# Substitutions in an antibody Fv against a Bacillus DUF4176 protein

The target, a DUF4176 domain-containing protein from Bacillus (possibly one domain of it): MKVIVESIETKGENLFVVGNLKAYQVYGYLIDADVYFELGPSFKGRFYFPGEQEMSFSKAEKKIRELFTEQKGD

The starting Fv: VH: QVQLVQSGAEVKKPGASVKVSCKASGYSVTERSVHWVRQAPGQGLEWMGRIGPFGGTTKYAPRLQDRVTMTRDTSTSTVYMELSSLRSEDTAVYYCARLSRLMNTYWGQGTTVTVSS VL: DVVMTQSPLSLPVTLGQPASISCKSSQSLESDDGITYLNWFQQRPGQSPRRLIYWASNRDSGVPDRFSGSGSGTDFTLKISRVEAEDVGVYYCMQRLDMPVTFGQGTRLEIK

In silico complex, binder last:
Amino acid sequence: MKVIVESIETKGENLFVVGNLKAYQVYGYLIDADVYFELGPSFKGRFYFPGEQEMSFSKAEKKIRELFTEQKGD
Amino acid sequence: QVQLVQSGAEVKKPGASVKVSCKASGYSVTERSVHWVRQAPGQGLEWMGRIGPFGGTTKYAPRLQDRVTMTRDTSTSTVYMELSSLRSEDTAVYYCARLSRLMNTYWGQGTTVTVSS
Amino acid sequence: DVVMTQSPLSLPVTLGQPASISCKSSQSLESDDGITYLNWFQQRPGQSPRRLIYWASNRDSGVPDRFSGSGSGTDFTLKISRVEAEDVGVYYCMQRLDMPVTFGQGTRLEIK
Repeated sequence: MKVIVESIETKGENLFVVGNLKAYQVYGYLIDADVYFELGPSFKGRFYFPGEQEMSFSKAEKKIRELFTEQKGD
Repeated sequence: QVQLVQSGAEVKKPGASVKVSCKASGYSVTERSVHWVRQAPGQGLEWMGRIGPFGGTTKYAPRLQDRVTMTRDTSTSTVYMELSSLRSEDTAVYYCARLSRLMNTYWGQGTTVTVSS
Repeated sequence: DVVMTQSPLSLPVTLGQPASISCKSSQSLESDDGITYLNWFQQRPGQSPRRLIYWASNRDSGVPDRFSGSGSGTDFTLKISRVEAEDVGVYYCMQRLDMPVTFGQGTRLEIK
């Protein structure tokens, strides 16, 4: 299985104090990725990972791969 | 057929701003990121930033982040790059591009911006 | 930032002879899935760039088989087995492992 992340974007909101922009609050990350399974099936997906403080291509690929793999202790 | 068509050449004075458009056809700008890359005369390619597909969030090259703004109009499938406080060093061809990590890449035809006194 | 370094910066070549361009990255371009996010672009005079190679060694659609890419980790090579007149231009490596996107300085290929 190959996970190809094409884009990583924050989902959040601007915080204003007295009408002036003071910060951008991040609620999570929006991920656009293509997933290829070894025997031919593929799909394009849009994923939302709430609560993450950081995201990278490597971390996004790992998190998406985990969605499609059996987890130990089921 | 995917195409990226850019606005025409611009001549500007130092201190002014320029806004270049890039219209996507054959796909929507909400499907993939659009990147901006510039090339000064006789020089290499410099990545300026990108605008993302979901909410149009941006990531800019640190060297330019104080002066560059990227926006989009999803109803016309058009992205914009605005560079402020222009200097002679900003004279370049400005390209919009789709720079996929796997599949197809597409480049606009380029927009020449000339900054001169 | 990932720094991309090309050599040579200028490459005069005789028609029909091979050409080789080196690109080195300041860190490995290999992902955890074993994919190497290294691209090669060609820019002919007066034209927009065109991708030749993705994932270090895969030719893009419509790219002649005289172009080949190789390498892994931090060291990459673009080869042209037999240079033709239409190959004149500047060649760039580009990494897509991480943001920001970064390019090599470019290699100008000319017929001597």

The site covers target strand residues Lys2 to Lys11, further strand positions including Leu30, Asp32, Asp34, Tyr36 and Arg46, and a helix face carrying Phe57, Glu61 and Arg65. Numbering is sequential along each chain. Every structure and binding outcome here comes from computation rather than experiment. Each mutant is built on and compared with the working design, meaning the best so far.

## CDR-H2 and CDR-L1 along the target strand

Honestly, the heavy-chain Gly55→Leu mutant looks like an improvement in the prediction. Glycine only grazes target Glu9, whereas leucine makes a backbone hydrogen bond to it and rests against target Glu9, Lys11 and Leu30. The added packing probably outweighs the contacts CDR-H1 loses with target Glu6, Asp32 and Arg46. Leu55 joins the working design.

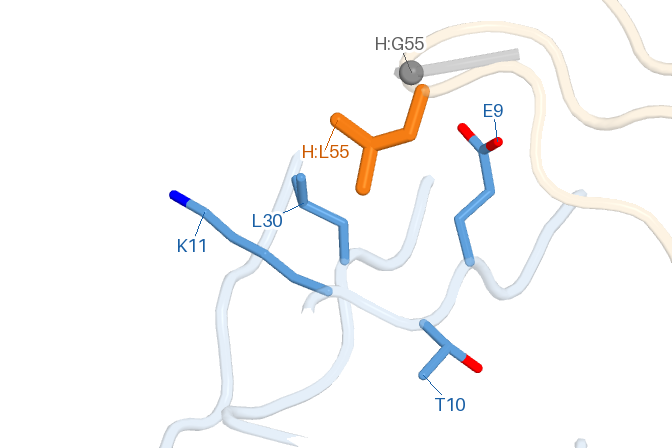
Heavy-chain Gly55→Leu, with the old residue gray, the new one orange, and target Glu9, Thr10, Lys11 and Leu30 blue. The close-ups each come from a single predicted structure, whose polar contacts are dashed; a bond that most other predictions lack is treated as absent in the text.

Next is heavy-chain Gly52→Met: a large predicted regression from the working design. Glycine sits just within reach of target Glu9. The mutant cannot be placed reliably, so its contacts are unknown, though lack of room for a long side chain is a reasonable guess. Gly52 stays.

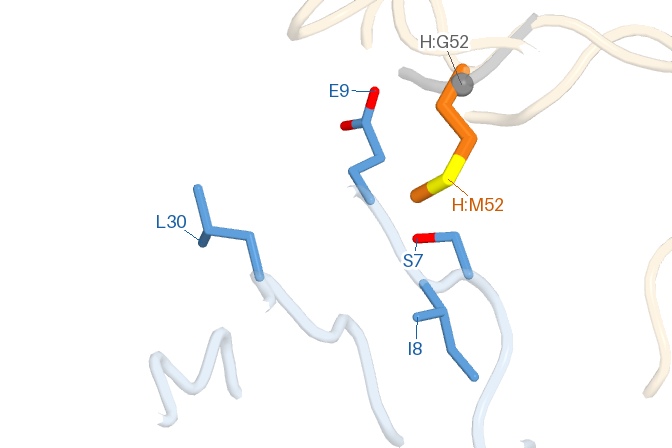
Heavy-chain Gly52→Met, overlaid on the earlier design's pose, with target Ser7, Ile8, Glu9 and Leu30.

In the presence of light-chain Asp33→Glu, predicted binding appears unaffected. Both acids touch target Lys2, hydrogen-bond to the target Val3 backbone and pair with target Arg65. The longer glutamate also leans on that arginine but brings its charge near target Glu61, which may cancel any gain. Aspartate is kept.

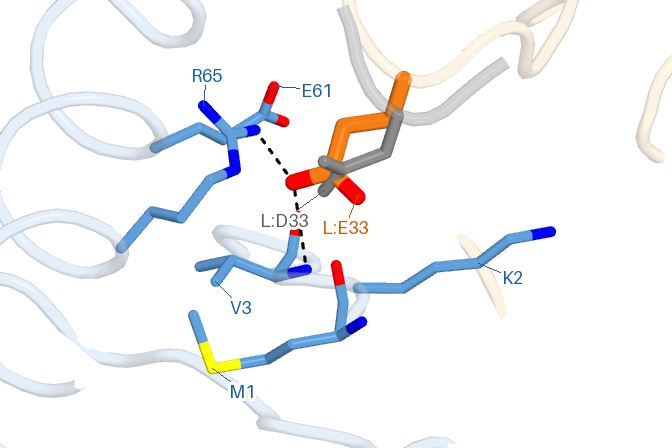
Light-chain Asp33→Glu with target Lys2, Val3, Glu61 and Arg65.

## Packing positions in both chains

Combining heavy-chain Phe54→Glu with light-chain Ser31→Asn/Trp55→Met/Leu97→Phe looks like a wash in the model. Glu54 keeps phenylalanine's contacts and adds a salt bridge to target Arg46. On the light chain, Asn31 gains a hydrogen bond to target Glu61, Met55 loses tryptophan's packing against target Ile4, and position 97 remains marginal. Gains and losses may offset each other, and none of the four is carried forward.

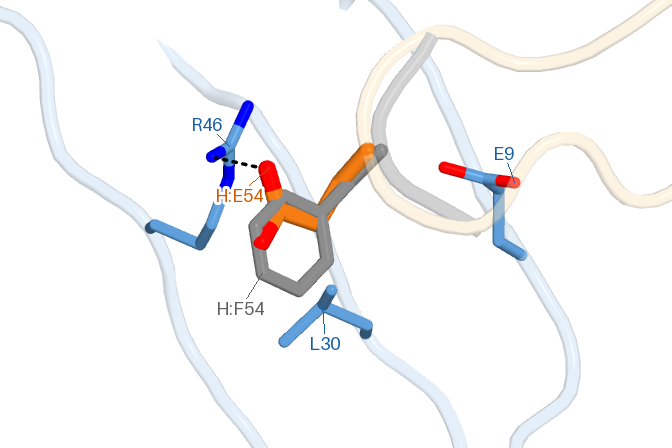
Heavy-chain Phe54→Glu with target Glu9, Leu30 and Arg46.

For heavy-chain Pro53→Lys, the prediction is a regression. Proline lies against target Ser7 and Glu9. Lysine trades that packing for a backbone hydrogen bond to target Glu9 and a salt bridge to target Asp32, while approaching the positive target Arg46. Repulsion, or the loss of proline's rigidity, could explain the cost. Pro53 stays.

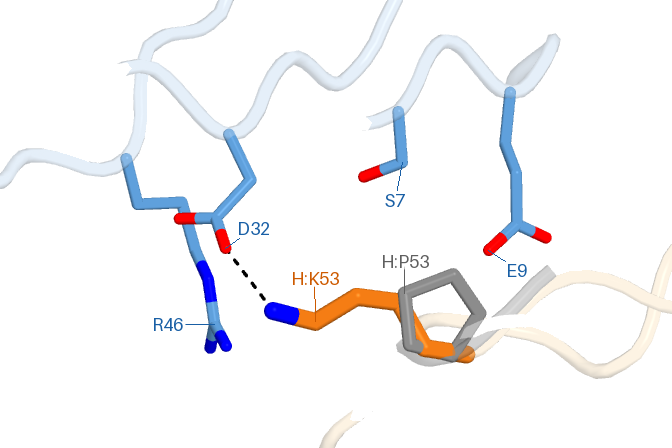
Heavy-chain Pro53→Lys with target Ser7, Glu9, Asp32 and Arg46.

With heavy-chain Leu102→Trp, modelled binding appears diminished. This CDR-H3 leucine nestles against target Ile4 and Tyr36 and makes a backbone hydrogen bond to target Glu6. Tryptophan keeps the packing and reaches target Lys2, but the hydrogen bond goes, perhaps because the bulky ring displaces the loop. Leu102 stays.

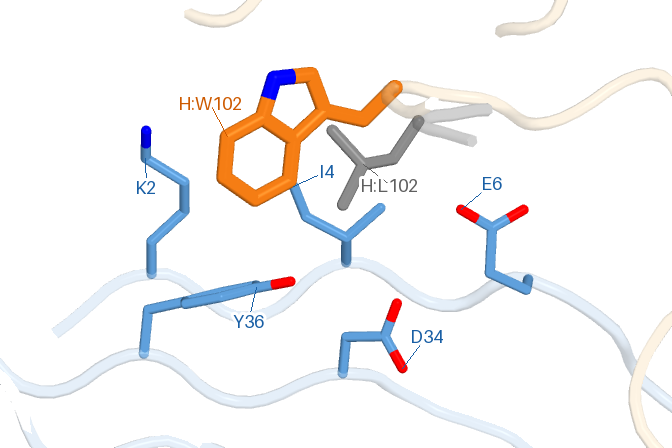
Heavy-chain Leu102→Trp with target Lys2, Ile4, Glu6 and Tyr36.

The heavy-chain Phe54→Leu mutant looks like a wash computationally. Leucine retains the backbone hydrogen bond to target Glu9 and the packing against target Leu30 and Arg46, and spreads onto target Glu9, Ile31 and Asp32. However, heavy-chain Pro53 and Leu55 stop packing against that glutamate, so contact seems merely redistributed. The working design is unchanged.

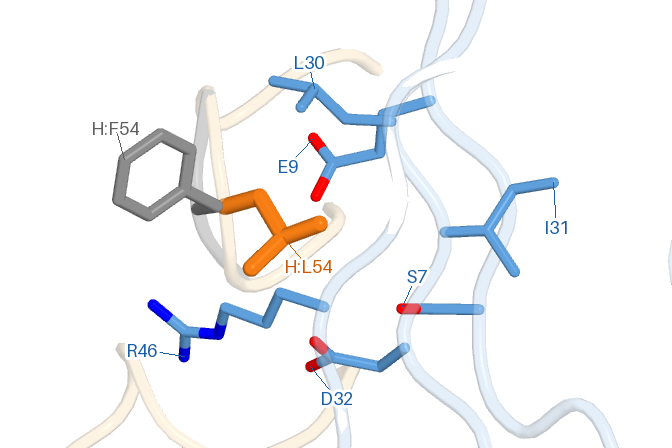
Heavy-chain Phe54→Leu with target Glu9, Leu30, Ile31, Asp32 and Arg46.

## The light chain at the target helix

Next is light-chain Met99→Glu: a predicted improvement on the working design. Both side chains sit against target Phe57, and no other contact changes, so the contacts do not explain the gain. Glu99 is carried forward in CDR-L3.

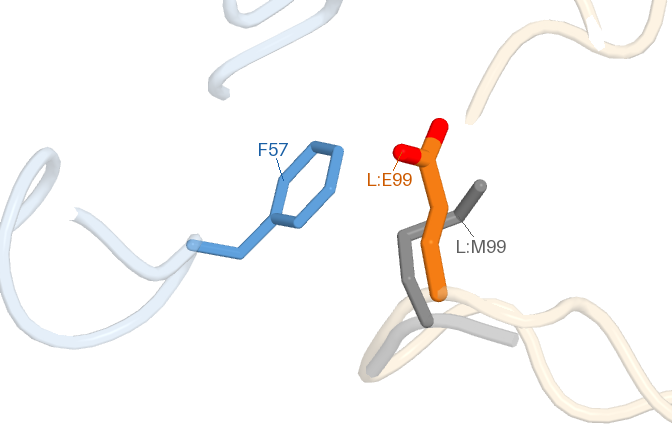
Light-chain Met99→Glu beside target Phe57.

In the presence of light-chain Asp33→Gln, predicted binding appears enhanced. Glutamine keeps the hydrogen bond to the target Val3 backbone and gives up the salt bridge to target Arg65, while packing against both residues. It also hydrogen-bonds to target Glu61, as does light-chain Tyr37 now. Aspartate and glutamate both put negative charge near that acid, so the neutral amide probably turns repulsion into attraction. Gln33 is adopted.

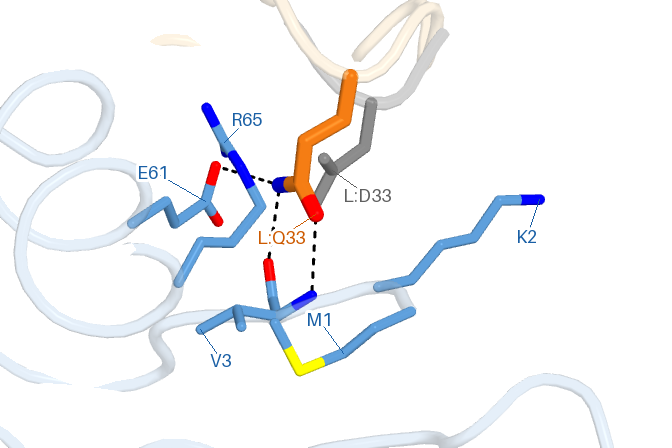
Light-chain Asp33→Gln with target Lys2, Val3, Glu61 and Arg65.

## Around target Glu6, Arg46 and Phe57

Honestly, the heavy-chain Ser100→Asp mutant looks like a wash in the prediction. Serine's hydrogen bond to target Glu6 gives way to a close approach of like charges. Meanwhile, heavy-chain Arg32 gains packing and heavy-chain Leu102 a backbone hydrogen bond with that glutamate, which may compensate. The working design keeps serine.

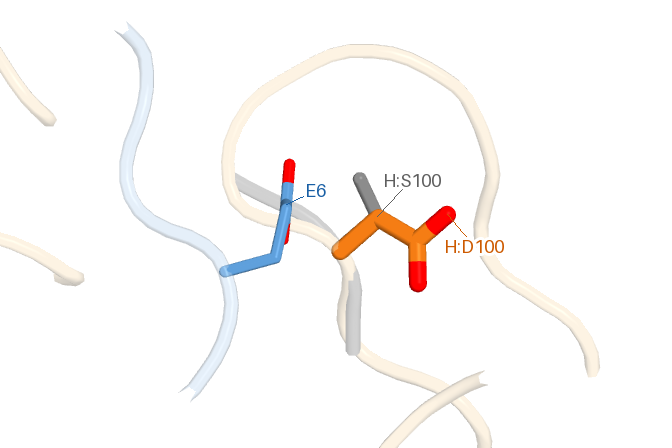
Heavy-chain Ser100→Asp beside target Glu6.

For heavy-chain Phe54→Ser, the computed result is essentially no change. Serine preserves the backbone hydrogen bond to target Glu9, still touches target Leu30 and Arg46, and adds hydrogen bonds to target Asp32 and Arg46. Together with the leucine result, this suggests the aromatic ring is dispensable. Phe54 stays.

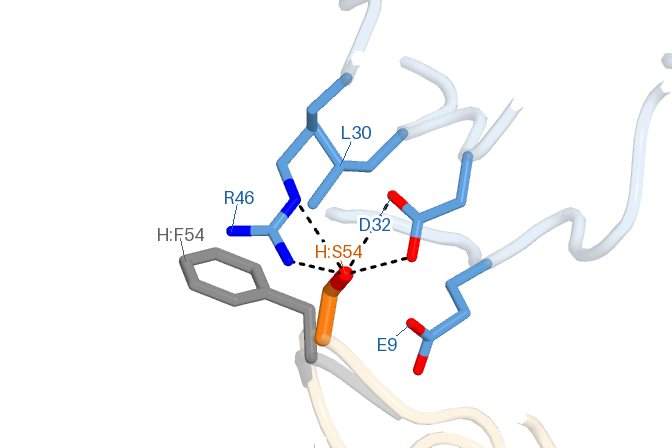
Heavy-chain Phe54→Ser with target Glu9, Leu30, Asp32 and Arg46.

With light-chain Glu99→Leu, modelled binding appears diminished. Leucine still meets target Phe57, and light-chain Asp98 even gains a hydrogen bond to that residue's backbone, so the contacts leave the drop unexplained. Methionine and leucine both trail glutamate, suggesting a preference for polarity or negative charge despite the aromatic neighbor. Glu99 stays.

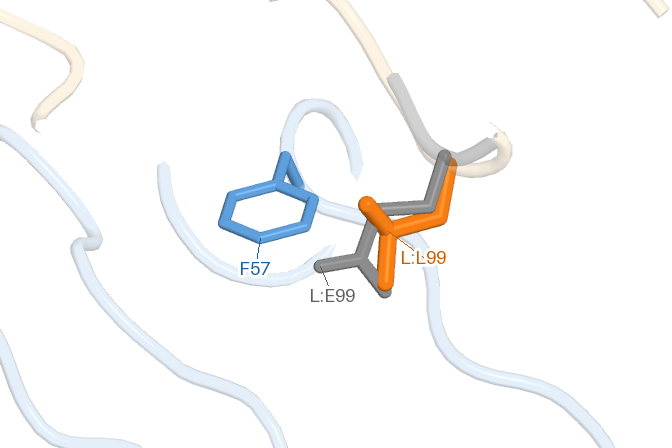
Light-chain Glu99→Leu beside target Phe57.

The mutant combining heavy-chain Phe54→Trp/Ser100→Lys/Arg101→Asp with light-chain Arg96→Ala looks like a big step backward in the model. Arg101 hydrogen-bonds with target Val5 and Glu6, lies against target Phe57 and forms a salt bridge with target Glu61. Aspartate does none of this. Lys100 loses serine's bond to target Glu6, Ala96 loses only glancing contacts, and Trp54 extends its packing to target Ile31 and Phe47. Reversing the charge at 101 is the likeliest cause, but no mutant isolates it. All four are dropped.

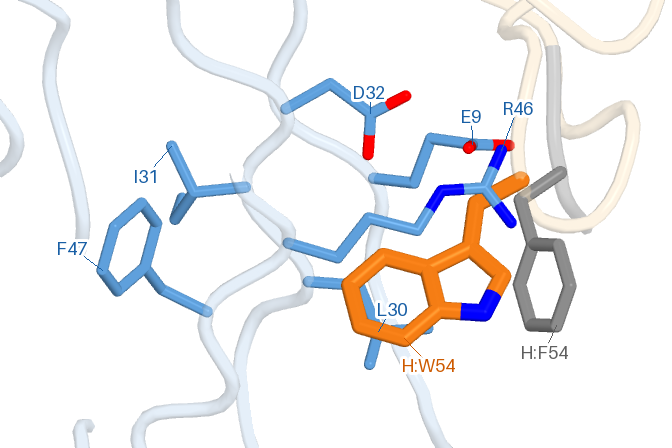
Heavy-chain Phe54→Trp with target Glu9, Leu30, Ile31, Arg46 and Phe47.

## CDR-H1

Next is heavy-chain Arg32→Gly: no real predicted change from the working design. Arginine forms a salt bridge with target Asp34 but also sits near target Lys44, while glycine makes no lasting contact. Removing an attraction and a repulsion together may come out even. Arg32 stays.

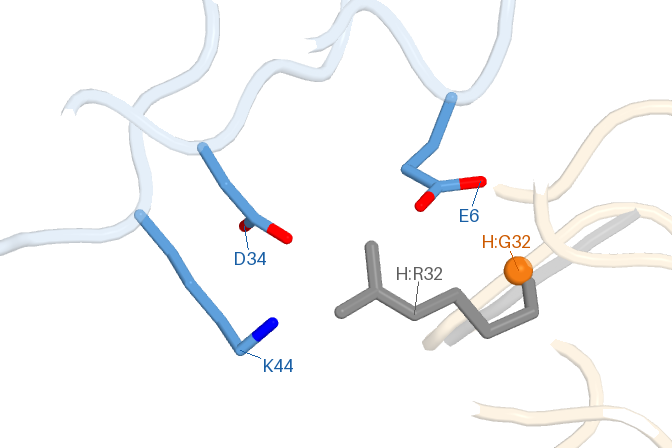
Heavy-chain Arg32→Gly with target Glu6, Asp34 and Lys44.

In the presence of heavy-chain Thr30→Trp, computed binding appears unaffected. Threonine only brushes target Arg46, and tryptophan finds no consistent partner, so the extra bulk probably lies outside the interface. Thr30 stays.

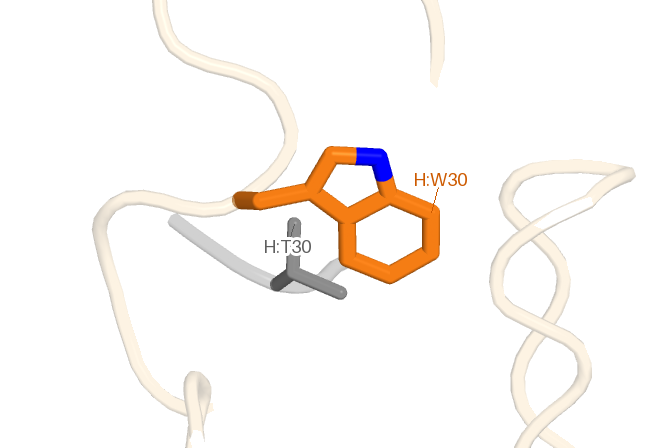
Heavy-chain Thr30→Trp, with no target residue near enough to draw.

## CDR-H2 and the CDR3 loops

The heavy-chain Gly56→Lys mutant looks like a wash in the prediction. Either residue makes a backbone hydrogen bond to target Glu9, and lysine adds no salt bridge. An interaction made through the main chain plausibly explains the indifference. Gly56 stays.

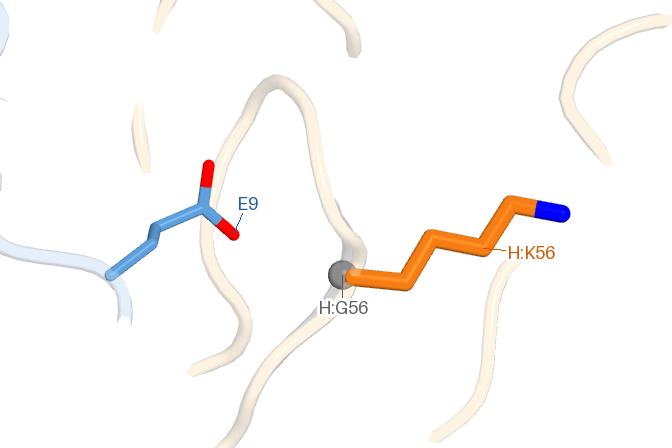
Heavy-chain Gly56→Lys beside target Glu9.

For heavy-chain Thr57→Asp/Ser100→Asp/Met103→His/Thr105→Asn, the prediction is an improvement. Asp57 keeps threonine's packing and backbone bond with target Glu9, loses its side-chain bond there, and gains packing against target Thr10 and a hydrogen bond to that residue's backbone. Where Met103 only skims the surface, His103 packs against and hydrogen-bonds with target Glu6 and Asp34, although heavy-chain Arg32 loses its salt bridge to the latter.

Asp100 again replaces a hydrogen bond with like charge beside target Glu6, and position 105 has no stable contact before or after. Since Ser100→Asp alone is neutral, positions 57 and 103 are plausible contributors, but their effects cannot be separated. All four enter the working design.

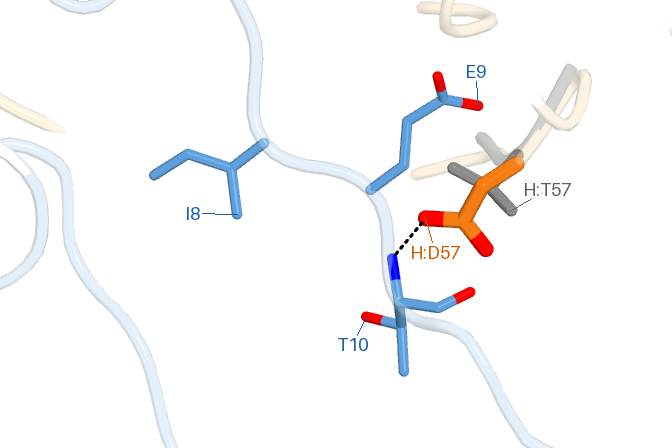
Heavy-chain Thr57→Asp with target Ile8, Glu9 and Thr10.

With light-chain Glu99→Asp, predicted binding appears unaffected. The shorter acid still rests against target Phe57, which fits the idea that charge or polarity matters more here than length. Glu99 stays.

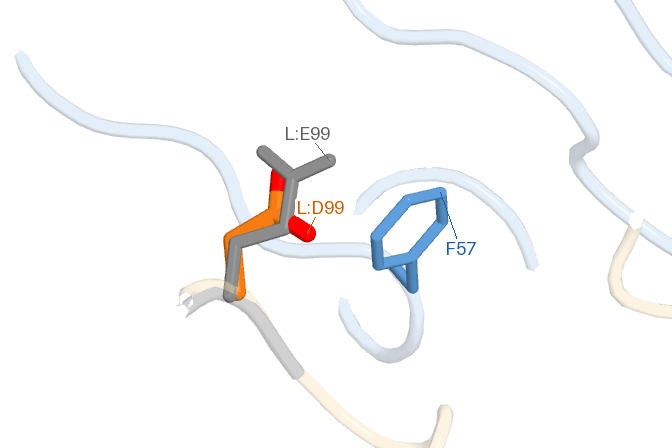
Light-chain Glu99→Asp beside target Phe57.

## The whole interface

The best design overall carries heavy-chain Gly55→Leu/Thr57→Asp/Ser100→Asp/Met103→His/Thr105→Asn and light-chain Asp33→Gln/Met99→Glu. It ranks far above the start in predicted binding, and its interface is modelled with confidence.

Its sequence: VH: QVQLVQSGAEVKKPGASVKVSCKASGYSVTERSVHWVRQAPGQGLEWMGRIGPFLGDTKYAPRLQDRVTMTRDTSTSTVYMELSSLRSEDTAVYYCARLDRLHNNYWGQGTTVTVSS VL: DVVMTQSPLSLPVTLGQPASISCKSSQSLESDQGITYLNWFQQRPGQSPRRLIYWASNRDSGVPDRFSGSGSGTDFTLKISRVEAEDVGVYYCMQRLDEPVTFGQGTRLEIK

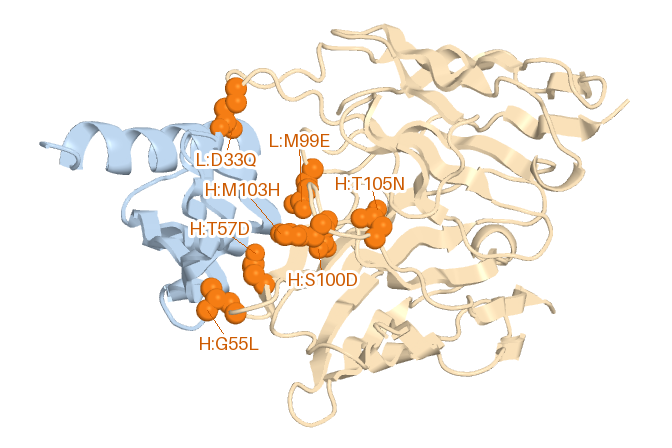
The final complex, with the target pale blue, the binder pale orange, and side chains that differ from the start as orange spheres.

So what does this target want? Around target Glu9, the predictions favor a CDR-H2 that hydrogen-bonds through its backbone, with glycine at heavy-chain 52, proline at 53 and a leucine at 55 reaching target Lys11 and Leu30. In CDR-H3, they favor keeping Arg101, which spans the target's strand and helix, and a medium-sized hydrophobe at 102 against target Ile4 and Tyr36. The polar heavy-chain Asp57 and His103 are supported only as part of a group.

At the helix, they favor a neutral amide at light-chain 33, between target Glu61 and Arg65, and an acid at light-chain 99. Heavy-chain 30, 32, 54, 56 and 100 tolerate the single substitutions tried.

The predictions argue against methionine at heavy-chain 52, lysine at 53, tryptophan at 102 and probably an acid at 101, and against a greasy side chain at light-chain 99.